Side-chain replacements in a nanobody modelled against a Bradyrhizobium multi-ubiquitin domain-containing protein

The starting design was a nanobody (VHH) of 125 residues that sat with its CDR2 and CDR3 loops against several strands and adjoining loops of the target, a multi-ubiquitin domain-containing protein from Bradyrhizobium. The target sequence may represent only one domain of that protein. All structures and binding outcomes described here were predicted by computation, and none came from an assay.

Target sequence: MTSQAIEDTEKKPDDHGKDFVEVSIDGKPKSIHRGSYTLPDLKQALGVDASLDLDVIEKDGAFHTIGDNERTTVKEGEKFISHVKKGGSS

Starting design: QVQLVESGGGSVQAGGSLRLSCVASGDTFSIYTMGWFRQAPGKEREGVAALLVRFGYTYYADSVKGRFTVSLDNAKNTVYLQMNSLKPEDTALYYCAASKDYVRNASIASDYDYWGQGTQVTVSA

Predicted structure:
Amino acid sequence: MTSQAIEDTEKKPDDHGKDFVEVSIDGKPKSIHRGSYTLPDLKQALGVDASLDLDVIEKDGAFHTIGDNERTTVKEGEKFISHVKKGGSS
Amino acid sequence: QVQLVESGGGSVQAGGSLRLSCVASGDTFSIYTMGWFRQAPGKEREGVAALLVRFGYTYYADSVKGRFTVSLDNAKNTVYLQMNSLKPEDTALYYCAASKDYVRNASIASDYDYWGQGTQVTVSA
């Protein structure tokens, strides 16, 4: 054992959520892992049905509908809205 | 349909506060977004603040961020605009607006279906 290996002989889990951020989905808070998501993975993490569209709210007030091939970097405080696709009316 | 009536305008000195009210009546359950707009003489109408009624998300123009707060009292069908630290450049006719559909940008007037008559706010230097 080298001297650098003496840090801690017993490992302590350091899992108190520093990799998780709070976001909002349809007005409700949700804690999800920070980072880059495909759209299907993001919907799953947010609890959004795969058949719905997902918007992220931009800082300038614009609503951006996330595209099927678009990756989303999730950060603290992101606001998401789910909605049915246009054309579902009778 | 939806009717909107604003109140609470008036004259104050710079640094003062006012609270505007917008009472909605009619088919209010269909409202998706409430917004506040203002128009000074000779200028375009500009978005000031908005609230997505169902989700509680809010938007503020950079010029009012930190000074203005939009809020909703569901029991009274009333949206408020609390205006603090008022400046002479806040002088304008303030309008309440509502949309029944999802808006693409909360600050764009053409996305709103219903409008009040406006209430004047005048801020003296």

Residues were numbered sequentially along each chain, without an antibody numbering scheme. In CDR2, Leu52 lay against the target's Phe63, Phe55 and Tyr57 shared the surface around its Ile81, and Tyr59 rested on its Asp60 and Gly61. CDR3 followed the target strand from Gly61 to Phe63, with Arg104 and Ala106 making backbone-to-backbone hydrogen bonds. Each variant carried one replacement in the binder and was compared with the template, meaning the best design up to that point.

Tyr102→Arg, in CDR3, came out ahead in the prediction. The tyrosine had hydrogen-bonded to the target's Asp55 and lain against Asp55 and Phe63. Arginine formed a salt bridge with Asp55, kept contact with Phe63 and reached His83, while the binder's Thr58 gained a backbone hydrogen bond to the target's Lys79. A long, positively charged side chain probably suited a site with a carboxylate beside an aromatic ring. This variant became the template.

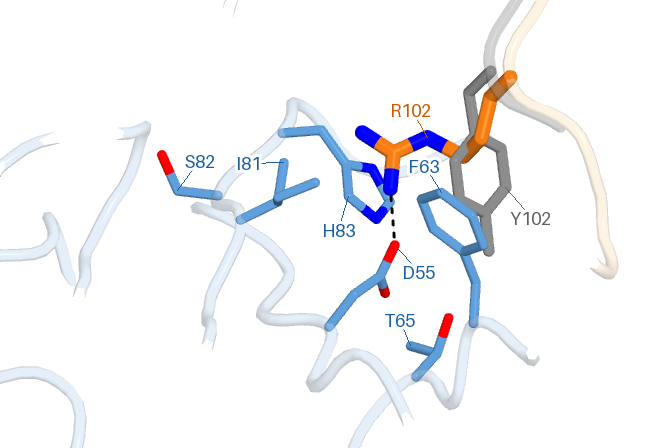
Tyr102→Arg near the target's Asp55, Phe63 and His83, with the old side chain in gray, the new one in orange and target residues in blue. These views use one predicted model apiece and draw its polar contacts as dashes; the text follows the consensus of the predictions, so the two can differ.

Tyr32→Asn, in CDR1, was a poorer predicted binder. The tyrosine ring had touched the target's Phe63, whereas asparagine made no lasting contact with the target. The shorter, polar side chain presumably could not cover the same hydrophobic surface.

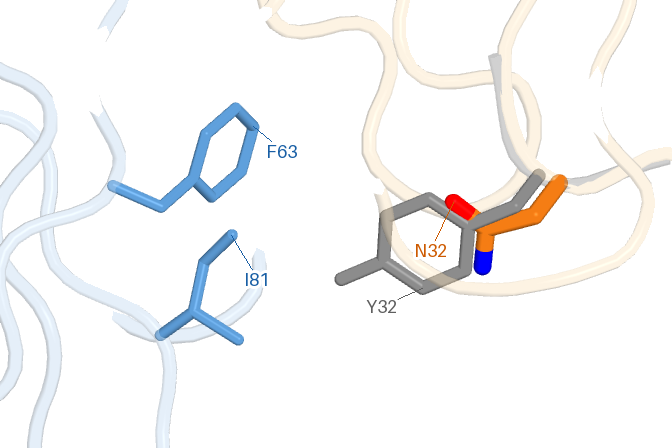
Tyr32→Asn, shown with the target's Phe63 and Ile81.

A predicted loss followed Phe55→Pro in CDR2. Phenylalanine had rested against Asp26 and Gly27 in a target loop and against Ile81 on a strand. The variant could not be placed on the target with confidence, so its contacts were unknown. Proline removes the broad aromatic face and restricts the backbone, and either effect could have been responsible.

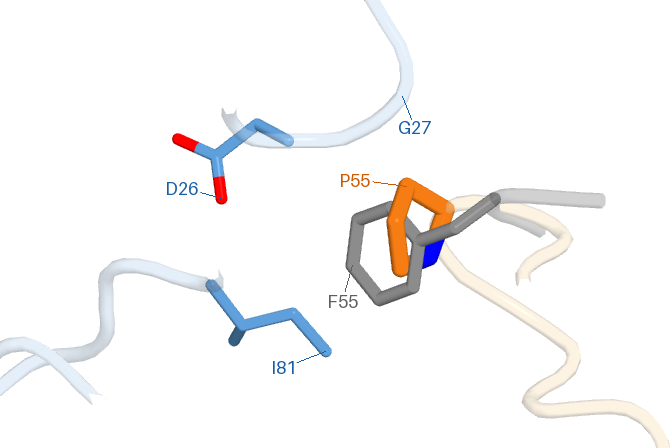
Phe55→Pro beside the target's Asp26, Gly27 and Ile81.

Ala106→Gly, in CDR3, fell far behind in the prediction. Alanine had made a backbone-to-backbone hydrogen bond with the target's Gly61, and the variant yielded no reliable bound arrangement. Glycine can form the same bond, so that contact alone did not explain the result. Its greater flexibility may have loosened a segment that needed to line up with the target strand.

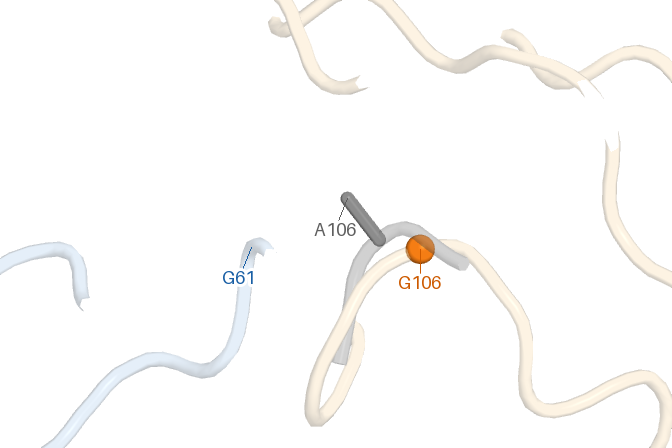
Ala106→Gly next to the target's Gly61.

With Leu52→Pro, in CDR2, the predicted loss was large. Leucine had supplied a hydrophobic contact with the target's Phe63, while the position of the proline variant on the target remained uncertain. Proline has less reach and lacks a backbone amide hydrogen, so it may have both withdrawn that contact and distorted the loop.

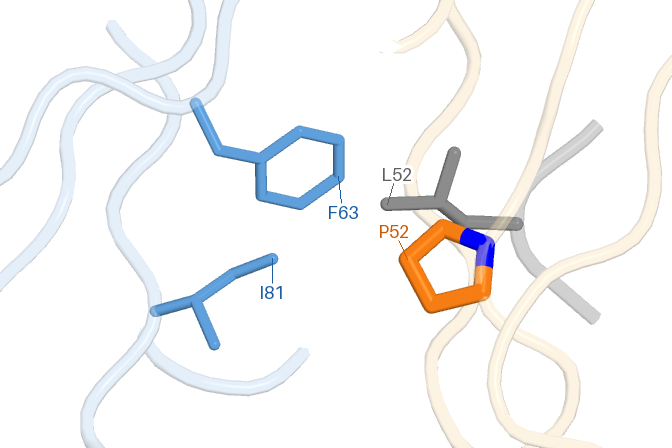
Leu52→Pro, shown with the target's Phe63 and Ile81.

Leu52→Ser was a much poorer predicted binder. Again no dependable model of the complex emerged to compare with leucine's contact on the target's Phe63. Serine is small and polar but imposes none of proline's backbone restrictions, which suggested that the leucine side chain itself mattered.

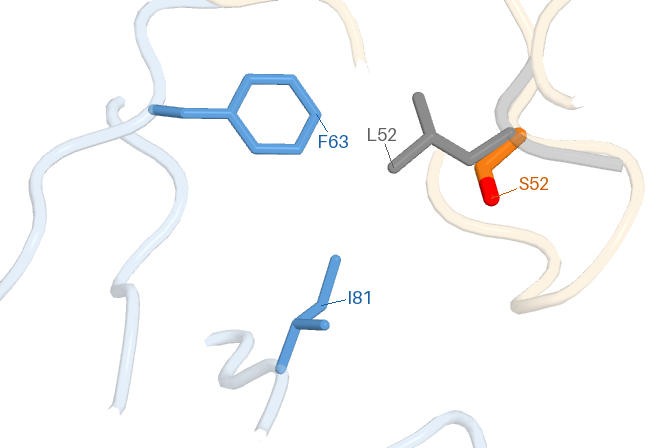
Leu52→Ser near the target's Phe63 and Ile81, with the variant laid onto the template's pose.

Tyr57→Glu, in CDR2, came out behind the template in the prediction. Tyrosine had nestled among the target's Ser24, Gly27, Ile57, Lys79, Phe80 and Ile81, hydrogen-bonding to the backbone of Asp26, Gly27 and Phe80. Glutamate made a hydrogen bond to Ser24 and a salt bridge with Lys79, but gave up those backbone bonds and the packing against Ile57 and Phe80. Elsewhere, the binder's Leu52 reached the target's Ile81, while Tyr32 lost Phe63 and Phe55 lost Gly27. The new charge pair apparently could not make up for a ring and hydroxyl that fitted this partly hydrophobic site.

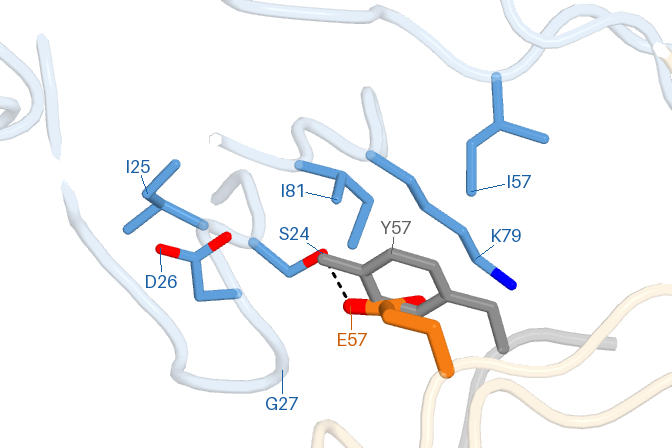
Tyr57→Glu among the target's Ser24, Asp26, Gly27, Ile57, Lys79 and Ile81.

Val103→Pro, in CDR3, gave a predicted gain. Both residues lay against the target's Phe63. The hydrogen bond to the backbone of the target's Asp60 passed from the binder's Ser107 to its Asn105, and Arg102 lost contact with the target's His83. These exchanges did not clearly account for the gain, but proline may have steadied the loop just before Arg104, whose backbone paired with the target strand. Pro103 joined Arg102 in the template.

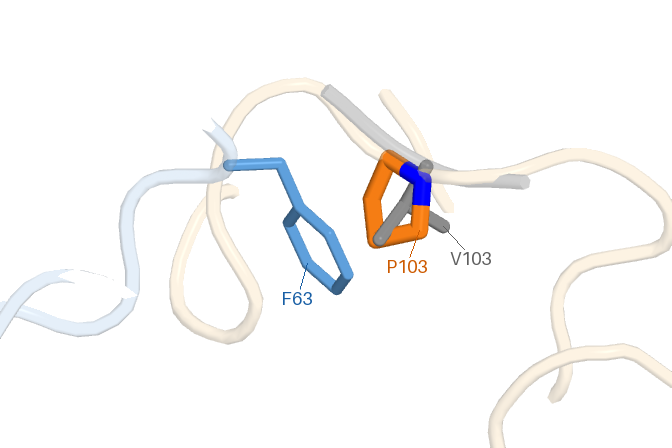
Val103→Pro beside the target's Phe63.

Leu52→Trp brought a large predicted loss. Tryptophan retained leucine's contact with the target's Phe63 and also reached Ile57, so the contacts offered no direct explanation. The bulky indole may have crowded the neighbouring loops. Together with the proline and serine variants, this pointed to a position suited to a hydrophobic side chain of moderate size.

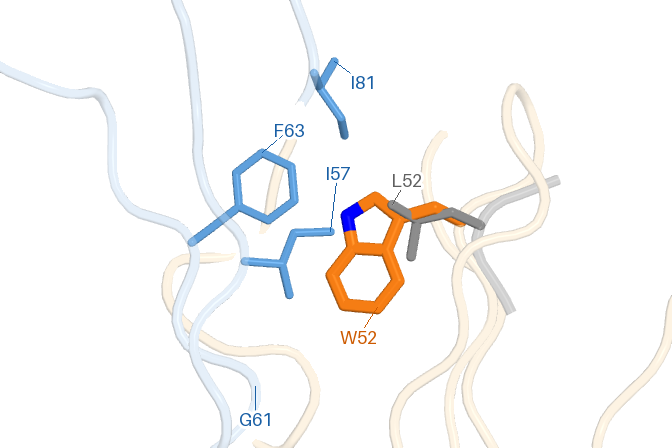
Leu52→Trp, shown with the target's Ile57, Gly61, Phe63 and Ile81.

The reversion Arg102→Tyr, made with Pro103 in place, finished far behind in the prediction. In this template, arginine had formed its salt bridge with the target's Asp55, touched Phe63 and hydrogen-bonded to Thr65. Tyrosine hydrogen-bonded to Asp55 and packed against Asp55, Phe63 and Ile81, while the binder's Tyr32 lost contact with Phe63. A neutral hydrogen bond and added packing seemed a poor substitute for the charge pair and the link to Thr65.

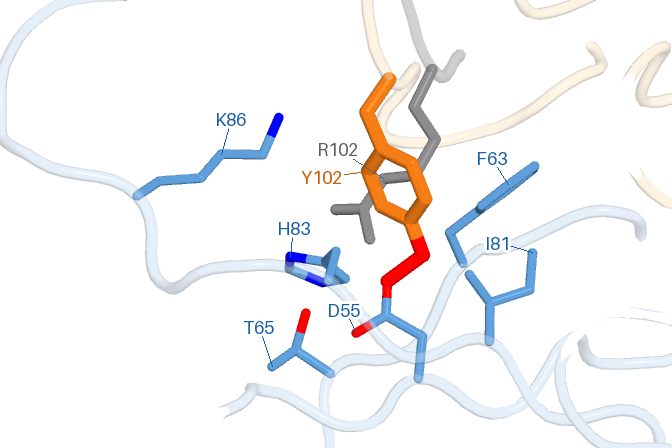
Arg102→Tyr among the target's Asp55, Phe63, Thr65, Ile81 and His83.

Asn105→Gln, in CDR3, made a poorer predicted binder. Both amides hydrogen-bonded to the backbone of the target's Asp60 and lay against Gly61 and Ala62, leaving the difference unexplained by contacts. Glutamine's extra methylene may have made the same interactions more costly to hold in place.

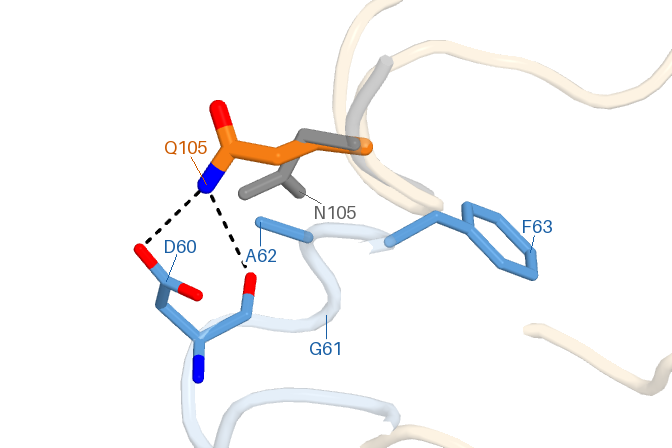
Asn105→Gln alongside the target's Asp60, Gly61, Ala62 and Phe63.

Ala106→Phe came out ahead of the template in the prediction. Phenylalanine preserved alanine's backbone hydrogen bond with the target's Gly61 and added packing against Ile57, Gly61 and Phe63, although the binder's Tyr32 lost its contact with Phe63. The ring probably covered hydrophobic surface that alanine was too short to reach, consistent with glycine having fared worst of the residues tried here. Phe106 was carried forward with Arg102 and Pro103.

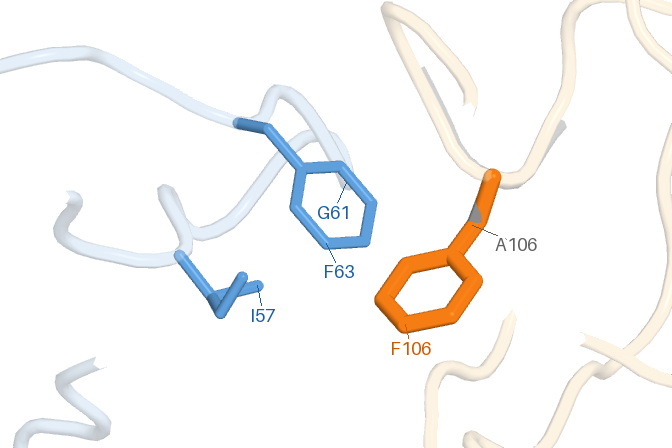
Ala106→Phe near the target's Ile57, Gly61 and Phe63.

Arg102→Tyr, repeated in the template containing Phe106, was a predicted loss. Here arginine had made the salt bridge with the target's Asp55, packed against Phe63 and His83, and hydrogen-bonded to His83. Tyrosine touched only Phe63 and Ile81. Arginine's other polar partners had varied between templates, so the persistent pairing with Asp55 was the likeliest source of its advantage.

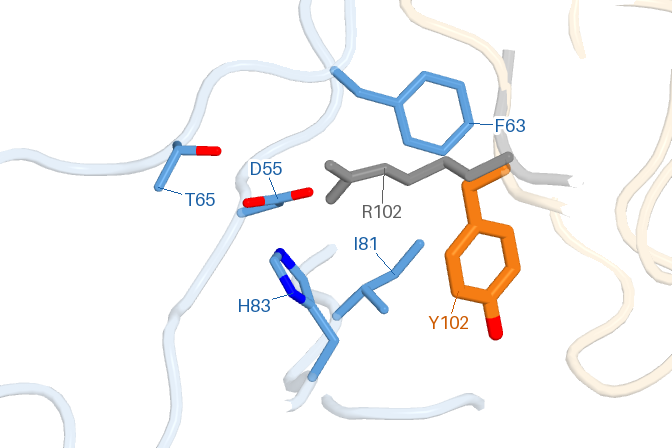
Arg102→Tyr in the Phe106 template, shown with the target's Asp55, Phe63, Thr65, Ile81 and His83.

Tyr57→Phe left the design behind in the prediction. Tyrosine had hydrogen-bonded to the target backbone at Ser24, Asp26, Gly27 and Phe80. Phenylalanine made none of these bonds, and its packing shrank to the target's Ile57 and Lys79. Since the residues differ only by a hydroxyl, that group probably anchored the ring in its site. Neither a ring alone nor glutamate's polar tip had matched the combination.

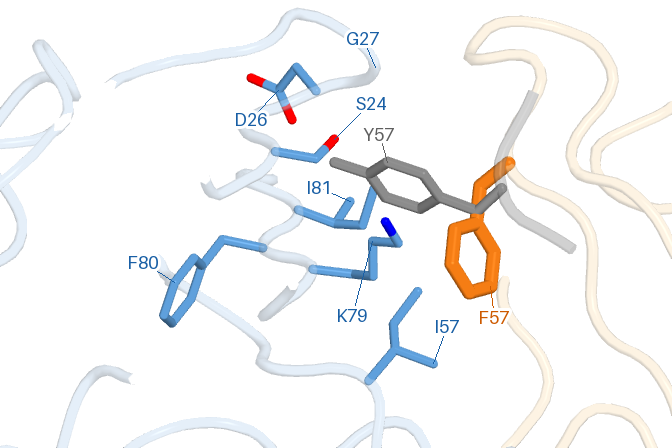
Tyr57→Phe among the target's Ser24, Asp26, Gly27, Ile57, Lys79, Phe80 and Ile81.

For Tyr32→Arg, the result was a predicted loss. By this stage the tyrosine only grazed the target's Phe63 and Ile81, and arginine found no stable partner on the target. So marginal a contact hardly explained the outcome. Considered alongside the asparagine variant, it suggested that the ring might also have supported the binder's own loops.

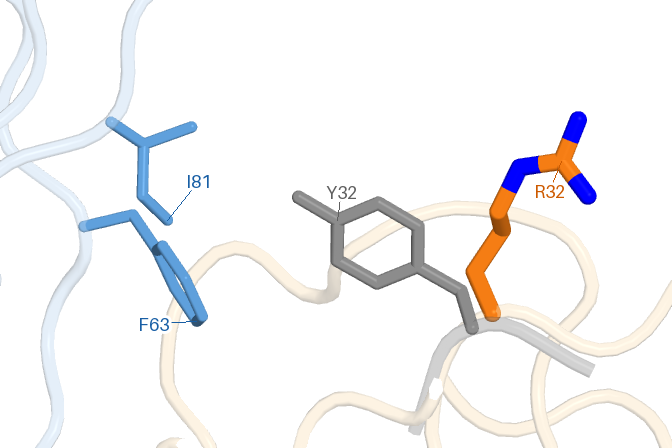
Tyr32→Arg, shown with the target's Phe63 and Ile81.

Val53→Pro, in CDR2, was a better predicted binder. Neither residue made sustained contact with the target, but the binder's Tyr59 gained a hydrogen bond to the backbone of the target's Asp60. The benefit was presumably indirect, perhaps through holding CDR2 in a shape that suited the target surface. Pro53 was retained.

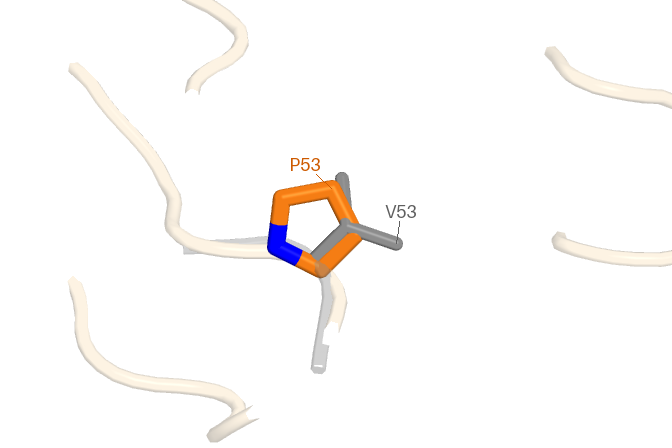
Val53→Pro, with no target residue close enough to be drawn.

The best design overall combined Val53→Pro, Tyr102→Arg, Val103→Pro and Ala106→Phe. It came out far ahead of the starting design in the prediction, and its interface was modelled with confidence.

Final design: QVQLVESGGGSVQAGGSLRLSCVASGDTFSIYTMGWFRQAPGKEREGVAALLPRFGYTYYADSVKGRFTVSLDNAKNTVYLQMNSLKPEDTALYYCAASKDRPRNFSIASDYDYWGQGTQVTVSA

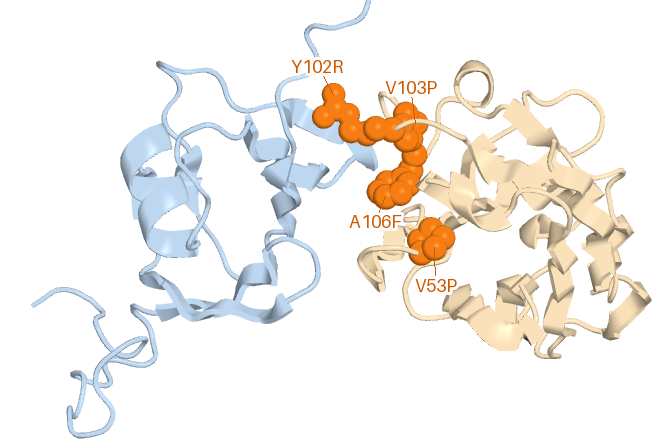
The whole final complex, with the target in pale blue, the binder in pale orange and side chains that differ from the start as orange spheres.

Taken together, the predictions favored a binder that surrounded the target's Phe63 with well-fitted hydrophobic groups: a medium-sized leucine at binder position 52, proline at 103 and an aromatic ring at 106 that also reached the target's Ile57. They favored arginine at 102 to pair with the target's Asp55, and tyrosine at 57 to combine packing near the target's Ile57, Lys79 and Ile81 with hydrogen bonds to its backbone. The binder's Arg104 and Phe106 paired through their backbones with the target strand, with the short amide of Asn105 between them. Phe55 covered the target's Asp26 and Ile81, and Thr58 and Tyr59 added hydrogen bonds, though these last two positions were not varied.

The predictions disfavored a polar or very bulky residue at binder position 52, glycine at 106, a longer amide at 105, tyrosine at 102, and the loss of either the ring or the hydroxyl at 57. Tyr32 was better kept than exchanged for asparagine or arginine. Proline was favored at 53 and 103, where it replaced valine without sacrificing that position's own contacts, and disfavored at 52 and 55, where it displaced larger side chains that lay against the target.